Researcher: The target is a zinc finger CGNR domain-containing protein, with this sequence: MVMRRLWCNGSVQFNHGNMVGPTLAAELASLAAGSWDADAAVGVLRAHGVRRPELDNARSERLKEWASRLRAPFSAPDVDSTCDAINELLESAASRPSLSTHDGHKPHLHFAADGDDVVERVRAITAGGLAIFAVESEGCRLGACLRAGCPEVFVDTSRNGGRRYCSARCGNHDAVQRHRAPGRRRGREGHANRAIPRSAREHPPST

The starting minibinder is: MSRAAREGVRLALNNAILQGAESDEDQEVDLNLREEGLKIRVKVRKIERDGRTYLRIRLVVRDKDGRVVLSMEAEMPAD

Predicted structure:
């Protein structure tokens, strides 16, 4: 079974602004799939330019919960499931712009998000960024590493959207694994020929 | 503009403004609405005025021929 289609058509713009949300989401989701570490989470936020990224225990737990939910669109098996997962994230994320004349003479944009709460800012940035990226990528450039046991998810910026592994290391590991067990690589045909036909002829039939 | 186009503009604006408030670098968010034949570009940068930080926002929407069908520029506090 192909677990997730990693081949995509179309041109995708990978400018910095379009990549902020989805790459932050991928790194947080990958971190949450392993041993969550608040200092590591702060490091991820800081590396993505999130201001005031300090986490007390309560914010760290809230961010971990959100990061665990961010995994769903990366591990979804098809475009429809990817879109469903992102729509759920958007429903959970708070901020929507509105027009206001409050305190002014002309309309201006107004956001209701709590700007002092880093977790709410991250929820809004990641959910919105994933939505924009999913539209740009036609729903198929959010991926999970195909190496068994690897918890990493990623944004596929390759030309054809065919990325299968989070890193060359994971790809090389799978190649080494196949060479280390060559009988399994040759498959059932070679294994069956060696074991079953000759053994069956040498044993009396069961009754 | 269609309903899908208005929603795309809101999404791109919201995301670009949030990112622009977080970063000191200029931000650009692009969204291609292929079925509507529209390309949305939002640019956000920080400006300093009288000791306060503002975001300057520029929105441009182009059709499939590259013609500008909507253009807007605004400023808002970066709070």
């Amino acid at each position: 079974m192909v677990m997730r289609r990693l081949w995509c058509n179309g041109s995708v713009q990978f400018n910095h602004g379009n990549m902020v949300g989805p790459t932050l989401a991928a790194e947080l989701a990958s971190l949450a799939a392993g041993s969550w570490d608040a200092d590591a989470a702060v490091g991820v936020l800081r590396a993505h330019g999130v201001r005031r990224p300090e986490l007390d225990n309560a914010r760290s737990e809230r961010l971990k919960e959100w990061a665990s939910r961010l995994r769903a669109p990366f591990s979804a098996p098809d475009v429809d499931s990817t879109c469903d997962a992102i729509n759920e994230l958007l429903e959970s994320a708070a901020s929507r712009p509105s027009l206001s004349t409050h305190d002014g003479h002309k309309p201006h944009l107004h956001f209701a998000a709590d700007g002092d709460d880093v977790v709410e800012r991250v929820r809004a940035i990641t959910a919105g960024g994933l939505a924009i990226f999913a539209v740009e990528s036609e729903g198929c450039r959010l991926g999970a590493c195909l190496r068994a046991g690897c918890p990493e998810v990623f944004v596929d910026t390759s030309r054809n959207g065919g990325r299968r592994y989070c890193s060359a290391r994971c790809g090389n590991h799978d190649a080494v694994q196949r060479h280390r067990a060559p009988g399994r690589r040759r498959g059932r045909e070679g294994h069956a020929n060696r074991a079953i036909p000759r053994s069956a002829r040498e044993h009396p039939p069961s009754t | 503009m269609s309903r899908a186009a208005r929603e795309g503009v809101r999404l791109a604006l919201n995301n670009a403004i949030l990112q622009g408030a977080e970063s000191d670098e200029d931000q650009e968010v692009d969204l291609n609405l292929r079925e509507e034949g529209l390309k949305i570009r939002v640019k956000v940068r920080k400006i300093e005025r009288d000791g306060r930080t503002y975001l300057r926002i520029r929105l441009v929407v182009r059709d499939k021929d590259g013609r500008v069908v909507l253009s807007m520029e605004a400023e808002m506090p970066a709070d």

Modeller: All structures and binding effects here are predictions, not measurements.

Researcher: Is binding to the target preserved in the N15L/E22W/R34Y design?

Modeller: No, predicted binding is greatly reduced. Originally, binder Asn15 hydrogen-bonds to the backbone of target Ile125, while binder Glu22 and Arg34 form salt bridges with target Arg121 and Glu138, respectively. The replacements lack that chemistry, but no reliable binding arrangement emerges, and no single change can be blamed. The start remains the baseline.

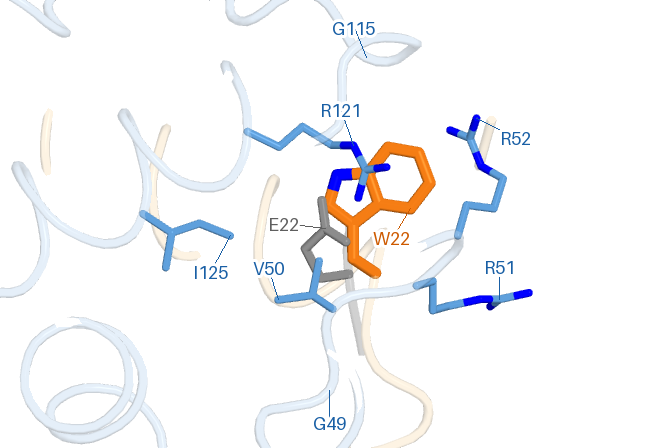
E22W near target Arg51, Arg121 and Ile125, with the old side chain gray, the new one orange and target residues blue. Throughout, dashed lines are the polar contacts of just the one model drawn; a bond that most other predictions lack is treated as absent in the text.

Researcher: With D30N, is binding tightened or loosened?

Modeller: Tightened, by the look of the prediction. On the binder's first strand, either side chain allows hydrogen bonds to target Asn15 and, through the binder backbone, target Asn18. Binder Glu28 adds a backbone bond to target Asn15, which may explain the gain. D30N enters the baseline.

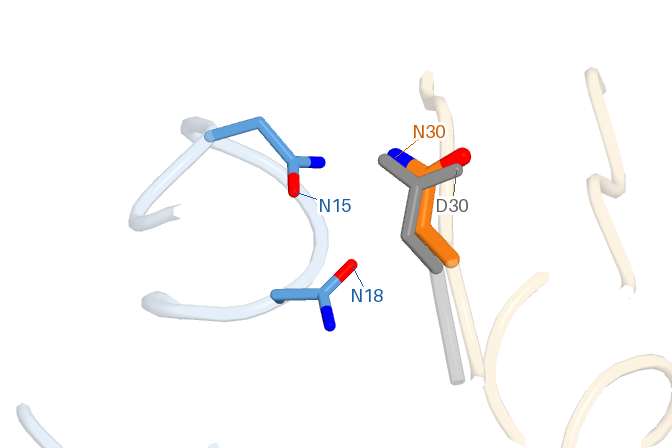
D30N beside target Asn15 and Asn18.

Researcher: Identify the impact of N30S/L31H on binding strength.

Modeller: Predicted strength decreases sharply, and the binder cannot be placed with confidence. Serine may be too short to reach target Asn15, and polar histidine may poorly replace binder Leu31 against the target's nonpolar Ile132 and Val135. Neither is kept.

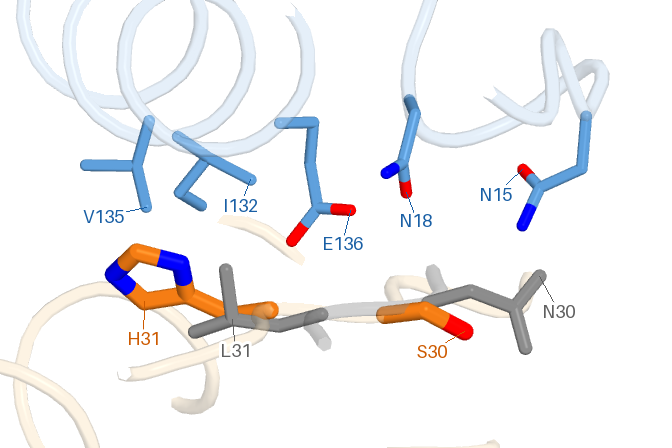
N30S/L31H near target Asn15, Asn18, Ile132 and Val135.

Researcher: Is binding preserved with I17V/E25L?

Modeller: Yes, essentially preserved in the prediction. Binder positions 17, in the first helix, and 25, in a loop, make no consistent target contact before or after. The baseline stays.

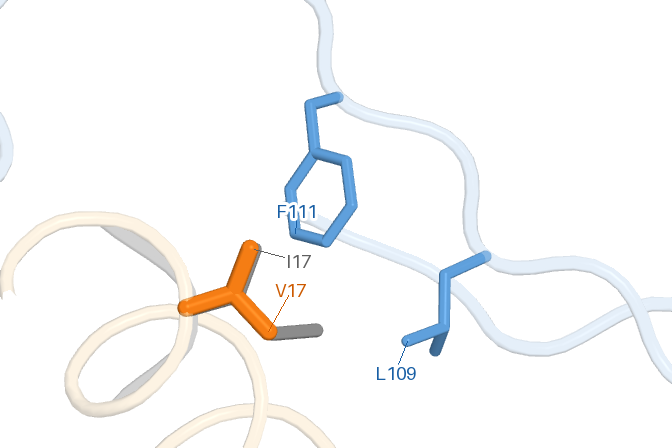
I17V near target Leu109 and Phe111.

Researcher: Does N15Q/N30D tighten or loosen binding?

Modeller: It is predicted to tighten it. In the binder's helix, Gln15 keeps the hydrogen bond to target Ile125's backbone, adds one to Gly129's and rests against Gly128. Glycines leave the target's backbone exposed, and the longer amide side chain plausibly reaches it better. N30D reverses the earlier favorable change, and binder Glu28's bond disappears, so glutamine is the likely source of the gain. The baseline is now the start plus N15Q.

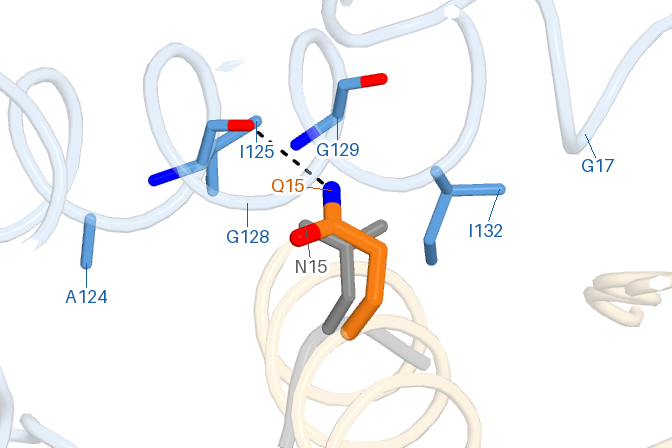
N15Q beside target Ile125, Gly128, Gly129 and Ile132.

Researcher: What is the impact of A12V/S23L/M76R on binding strength?

Modeller: Computed strength increases. In the loop after the binder's helix, Ser23 has no lasting partner, whereas Leu23 nestles against target Val20 and Gly49. Binder residue 12 still only grazes target Ile132, and binder residue 76 remains unengaged. Added nonpolar burial at 23 is a plausible explanation, though it is not isolated. All three changes join the baseline.

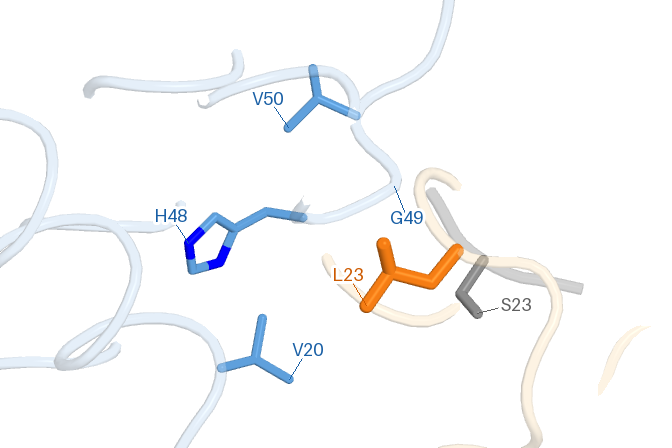
S23L near target Val20, His48, Gly49 and Val50.

Researcher: Is binding preserved in the Q15M/L31E/R76V design?

Modeller: No, it is predicted to fall steeply, with no dependable bound structure. Methionine cannot reproduce binder Gln15's hydrogen bonds, and glutamate brings a negative charge where binder Leu31 meets target Val135 and the acidic Glu136. Either could be costly. The baseline holds.

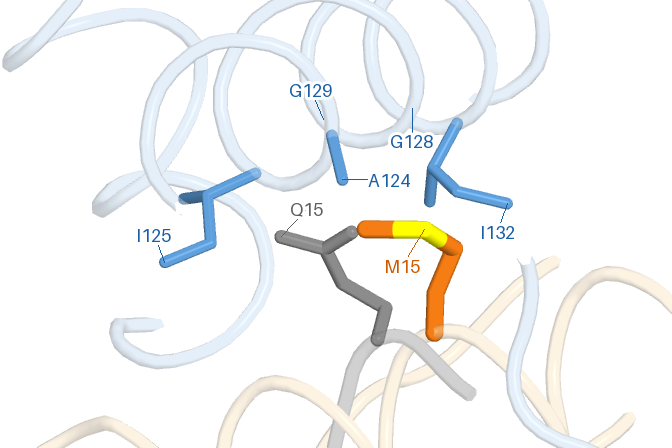
Q15M near target Ile125, Gly128, Gly129 and Ile132.

Researcher: With L11I/L13Y/R34K, is binding tightened or loosened?

Modeller: Loosened, according to the prediction, so the changes are dropped. The binder's loop residue Arg34 bonds to target Glu136's backbone and pairs with Glu138. Lysine keeps the charge but loses both, merely brushing target Asn9, Gly10 and Ser11, which suggests that arginine's broad, branched tip matters. However, binder position 11 also loses target Ala131, and binder Gln15 loses target Gly129. Binder Tyr13 finds no steady partner.

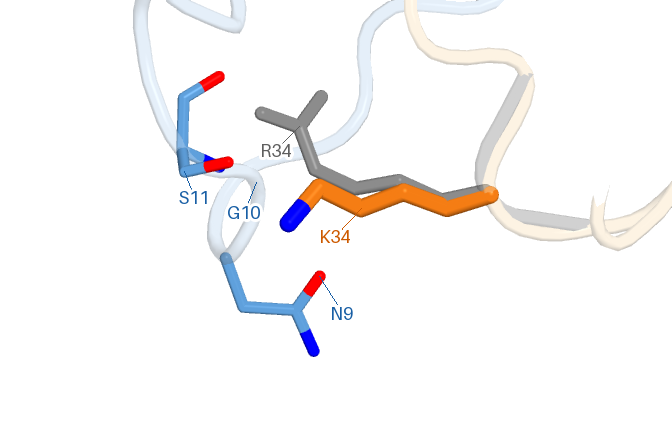
R34K near target Asn9, Gly10 and Ser11, with the old binder overlaid on the new pose.

Researcher: Identify the impact of Q15F/L18W/R76N.

Modeller: Predicted binding strength decreases greatly. On the binder's helix, Trp18 keeps leucine's contacts with target Ala124 and Ile125 and adds Phe111, Ala113 and Arg121. Binder Phe15 covers the target's glycines without glutamine's hydrogen bonds, binder Val29 leaves target Ile132, and binder Asn76 stays unengaged. Extra aromatic contact apparently cannot repay these losses. Nothing carries forward.

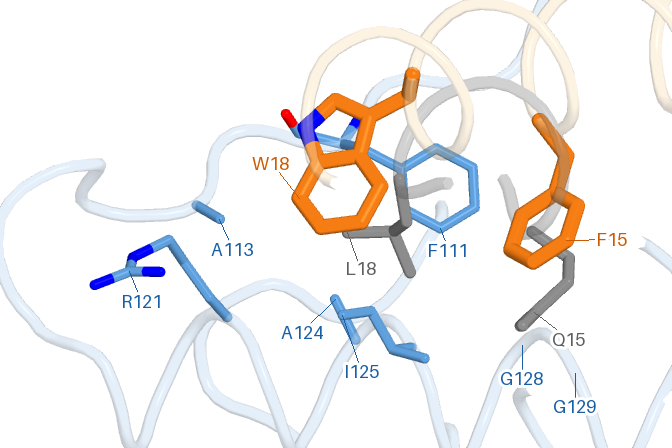
Q15F/L18W among target Phe111, Ala124, Ile125 and Gly129.

Researcher: Is binding tighter or looser with N14W/Q15L/R76L?

Modeller: Much looser, as modelled. Previously unengaged binder positions gain partners: Trp14 reaches target Ser95, Pro97 and Gly128, and Leu76 meets target Leu109 and Phe111. But binder Leu15 cannot hydrogen-bond through its side chain to target Ile125 and Gly129, which may outweigh those additions. The baseline stands.

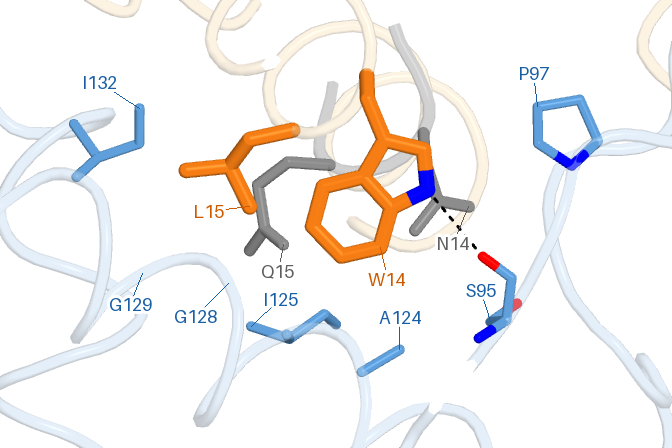
N14W/Q15L near target Ser95, Pro97, Ile125 and Gly129.

Researcher: Does Q19M/L31M/E75R preserve binding?

Modeller: No, expected binding is much reduced, and the design is set aside. Binder Met19 still touches target Val20 but loses glutamine's hydrogen bond to target Gly17's backbone. Binder Met31 lies against target Ile132 and Val135 rather than Val135 and Glu136, while position 75 stays out of contact. Binder Gln15 also loses target Gly129, so poorer polar anchoring of the helix is a possible cause.

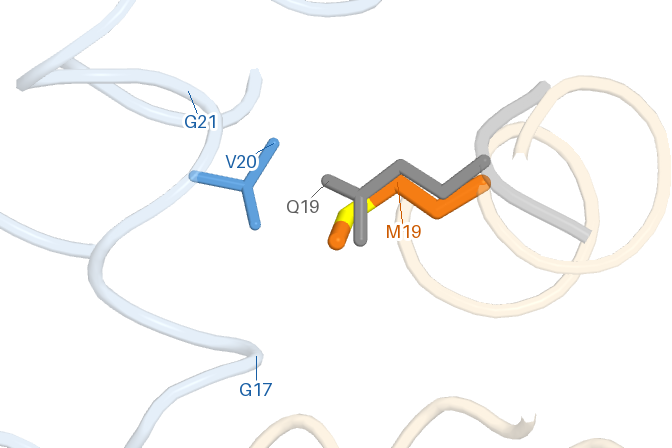
Q19M beside target Gly17, Val20 and Gly21.

Researcher: With L13I/Q15S, is binding tightened or loosened?

Modeller: Greatly loosened, by the look of the prediction. Binder Ile13 gains contact with target Leu109, but binder Ser15 only skims target Gly128, Gly129 and Ile132, and glutamine's hydrogen bonds vanish. Polarity seems insufficient without reach. The baseline is unchanged.

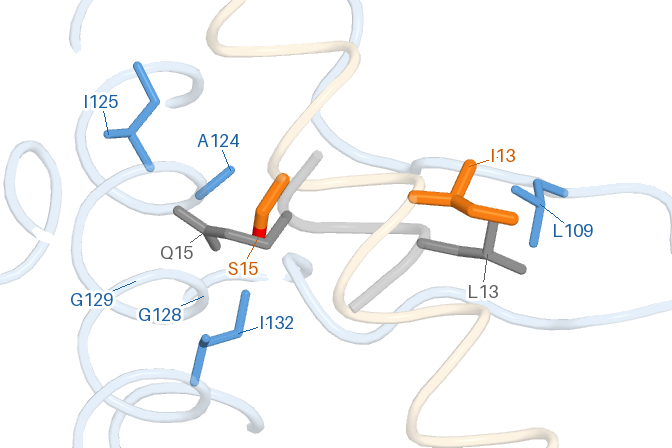
L13I/Q15S near target Leu109, Ile125, Gly129 and Ile132.

Researcher: How does R10Y/N32K/I57F affect binding strength?

Modeller: Computed strength decreases sharply, so none is kept. Binder Lys32 retains asparagine's backbone bond to target Glu136, binder Tyr10 just grazes target Ser95, and Phe57, on the binder's third strand, has no steady target partner. Binder Gln15 loses its close fit against target Gly129, yet binder Arg76 gains a salt bridge to target Asp114. The contacts do not explain so large a drop.

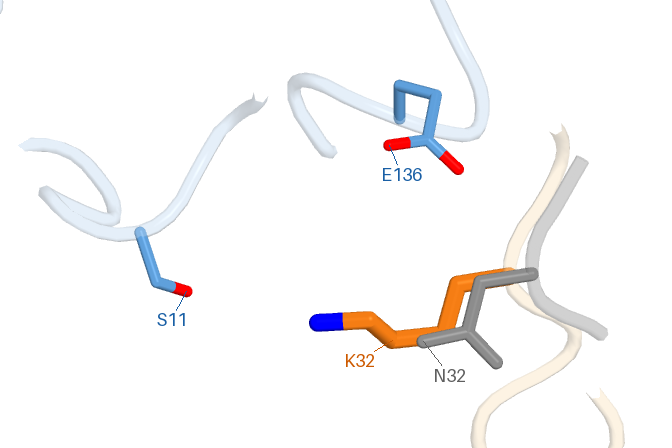
N32K near target Ser11 and Glu136.

Researcher: Is binding preserved with N14W alone?

Modeller: No, predicted binding is reduced. Unlike asparagine, binder Trp14 lies against target Ser95, Arg96, Pro97 and Phe111, but its neighbor Gln15 loses its hold on target Gly129. The bulky ring may unsettle the helix's fit. The drop is smaller than with N14W/Q15L/R76L, suggesting that the other changes there add a cost. The baseline keeps Asn14.

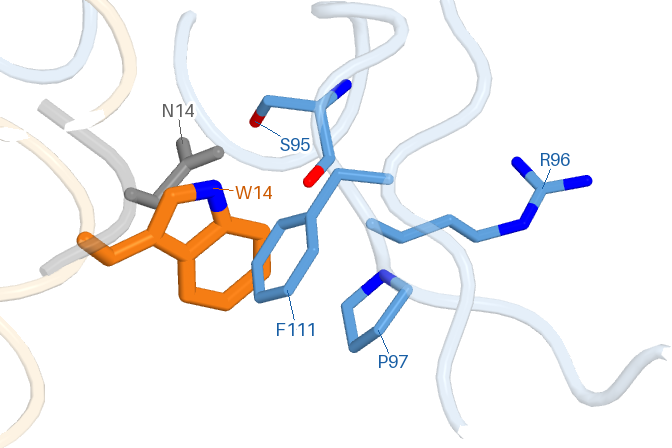
N14W beside target Ser95, Arg96, Pro97 and Phe111.

Researcher: Does Q15F/L23R tighten or loosen binding?

Modeller: It loosens predicted binding greatly. Binder Arg23 keeps leucine's contacts with target Val20 and Gly49 and adds a hydrogen bond to target His48's backbone. However, binder Phe15 lacks glutamine's bonds, the binder shifts, and its Ala21 loses a backbone bond to target Arg51. Losing glutamine is the likelier cause, though it is not isolated. Neither change is kept.

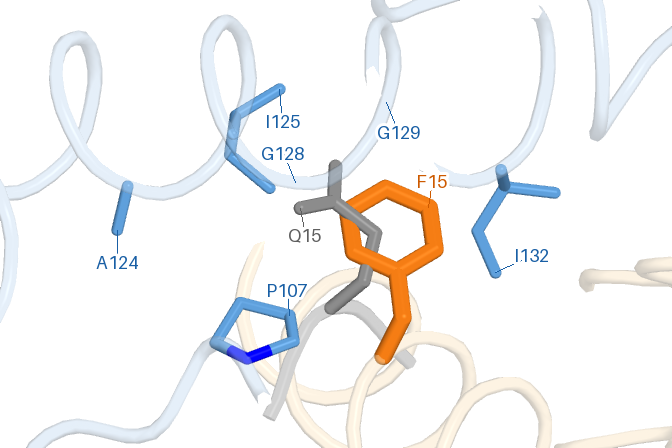
Q15F near target Ile125, Gly128, Gly129 and Ile132.

Researcher: Which design is best overall?

Modeller: The one carrying A12V/N15Q/S23L/M76R, predicted to bind far better than the start: MSRAAREGVRLVLNQAILQGAELDEDQEVDLNLREEGLKIRVKVRKIERDGRTYLRIRLVVRDKDGRVVLSMEAERPAD

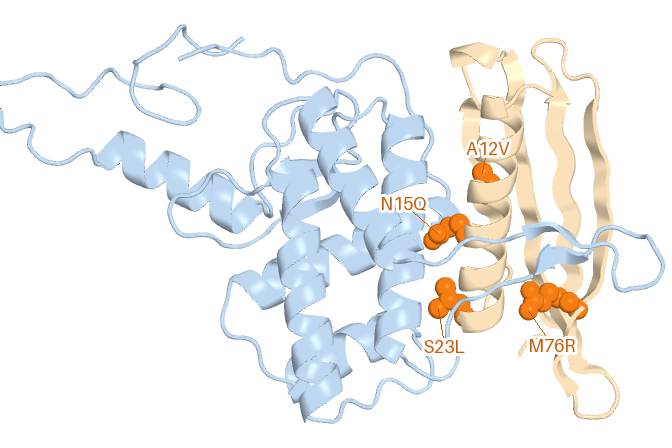
The final complex, with the target pale blue, the binder pale orange and the A12V/N15Q/S23L/M76R side chains as orange spheres.

Researcher: What does this target want from a binder?

Modeller: The predictions favor a helix whose polar side chains reach the target's backbone: binder Gln15 to target Ile125 and Gly129, and probably binder Gln19 to target Gly17. Nonpolar binder residues surround them, with Leu11, Leu18, Val29 and Leu31 along the target helix from Ala124 to Val135, and Leu23 against target Val20 and Gly49.

The favored design also matches charges, pairing binder Glu22 with target Arg51 and Arg121, and binder Arg34 with target Glu138. On the binder's first strand, aspartate or asparagine at 30 bonds to target Asn15, and the backbone at 32 bonds to target Glu136.

The predictions argue against nonpolar or very short side chains at binder position 15, histidine or glutamate at 31 and lysine at 34, though each appears only alongside other changes. Tryptophan at 14 is unfavorable even alone. Added contact seems worthwhile only when the helix's hydrogen bonds to the target stay intact.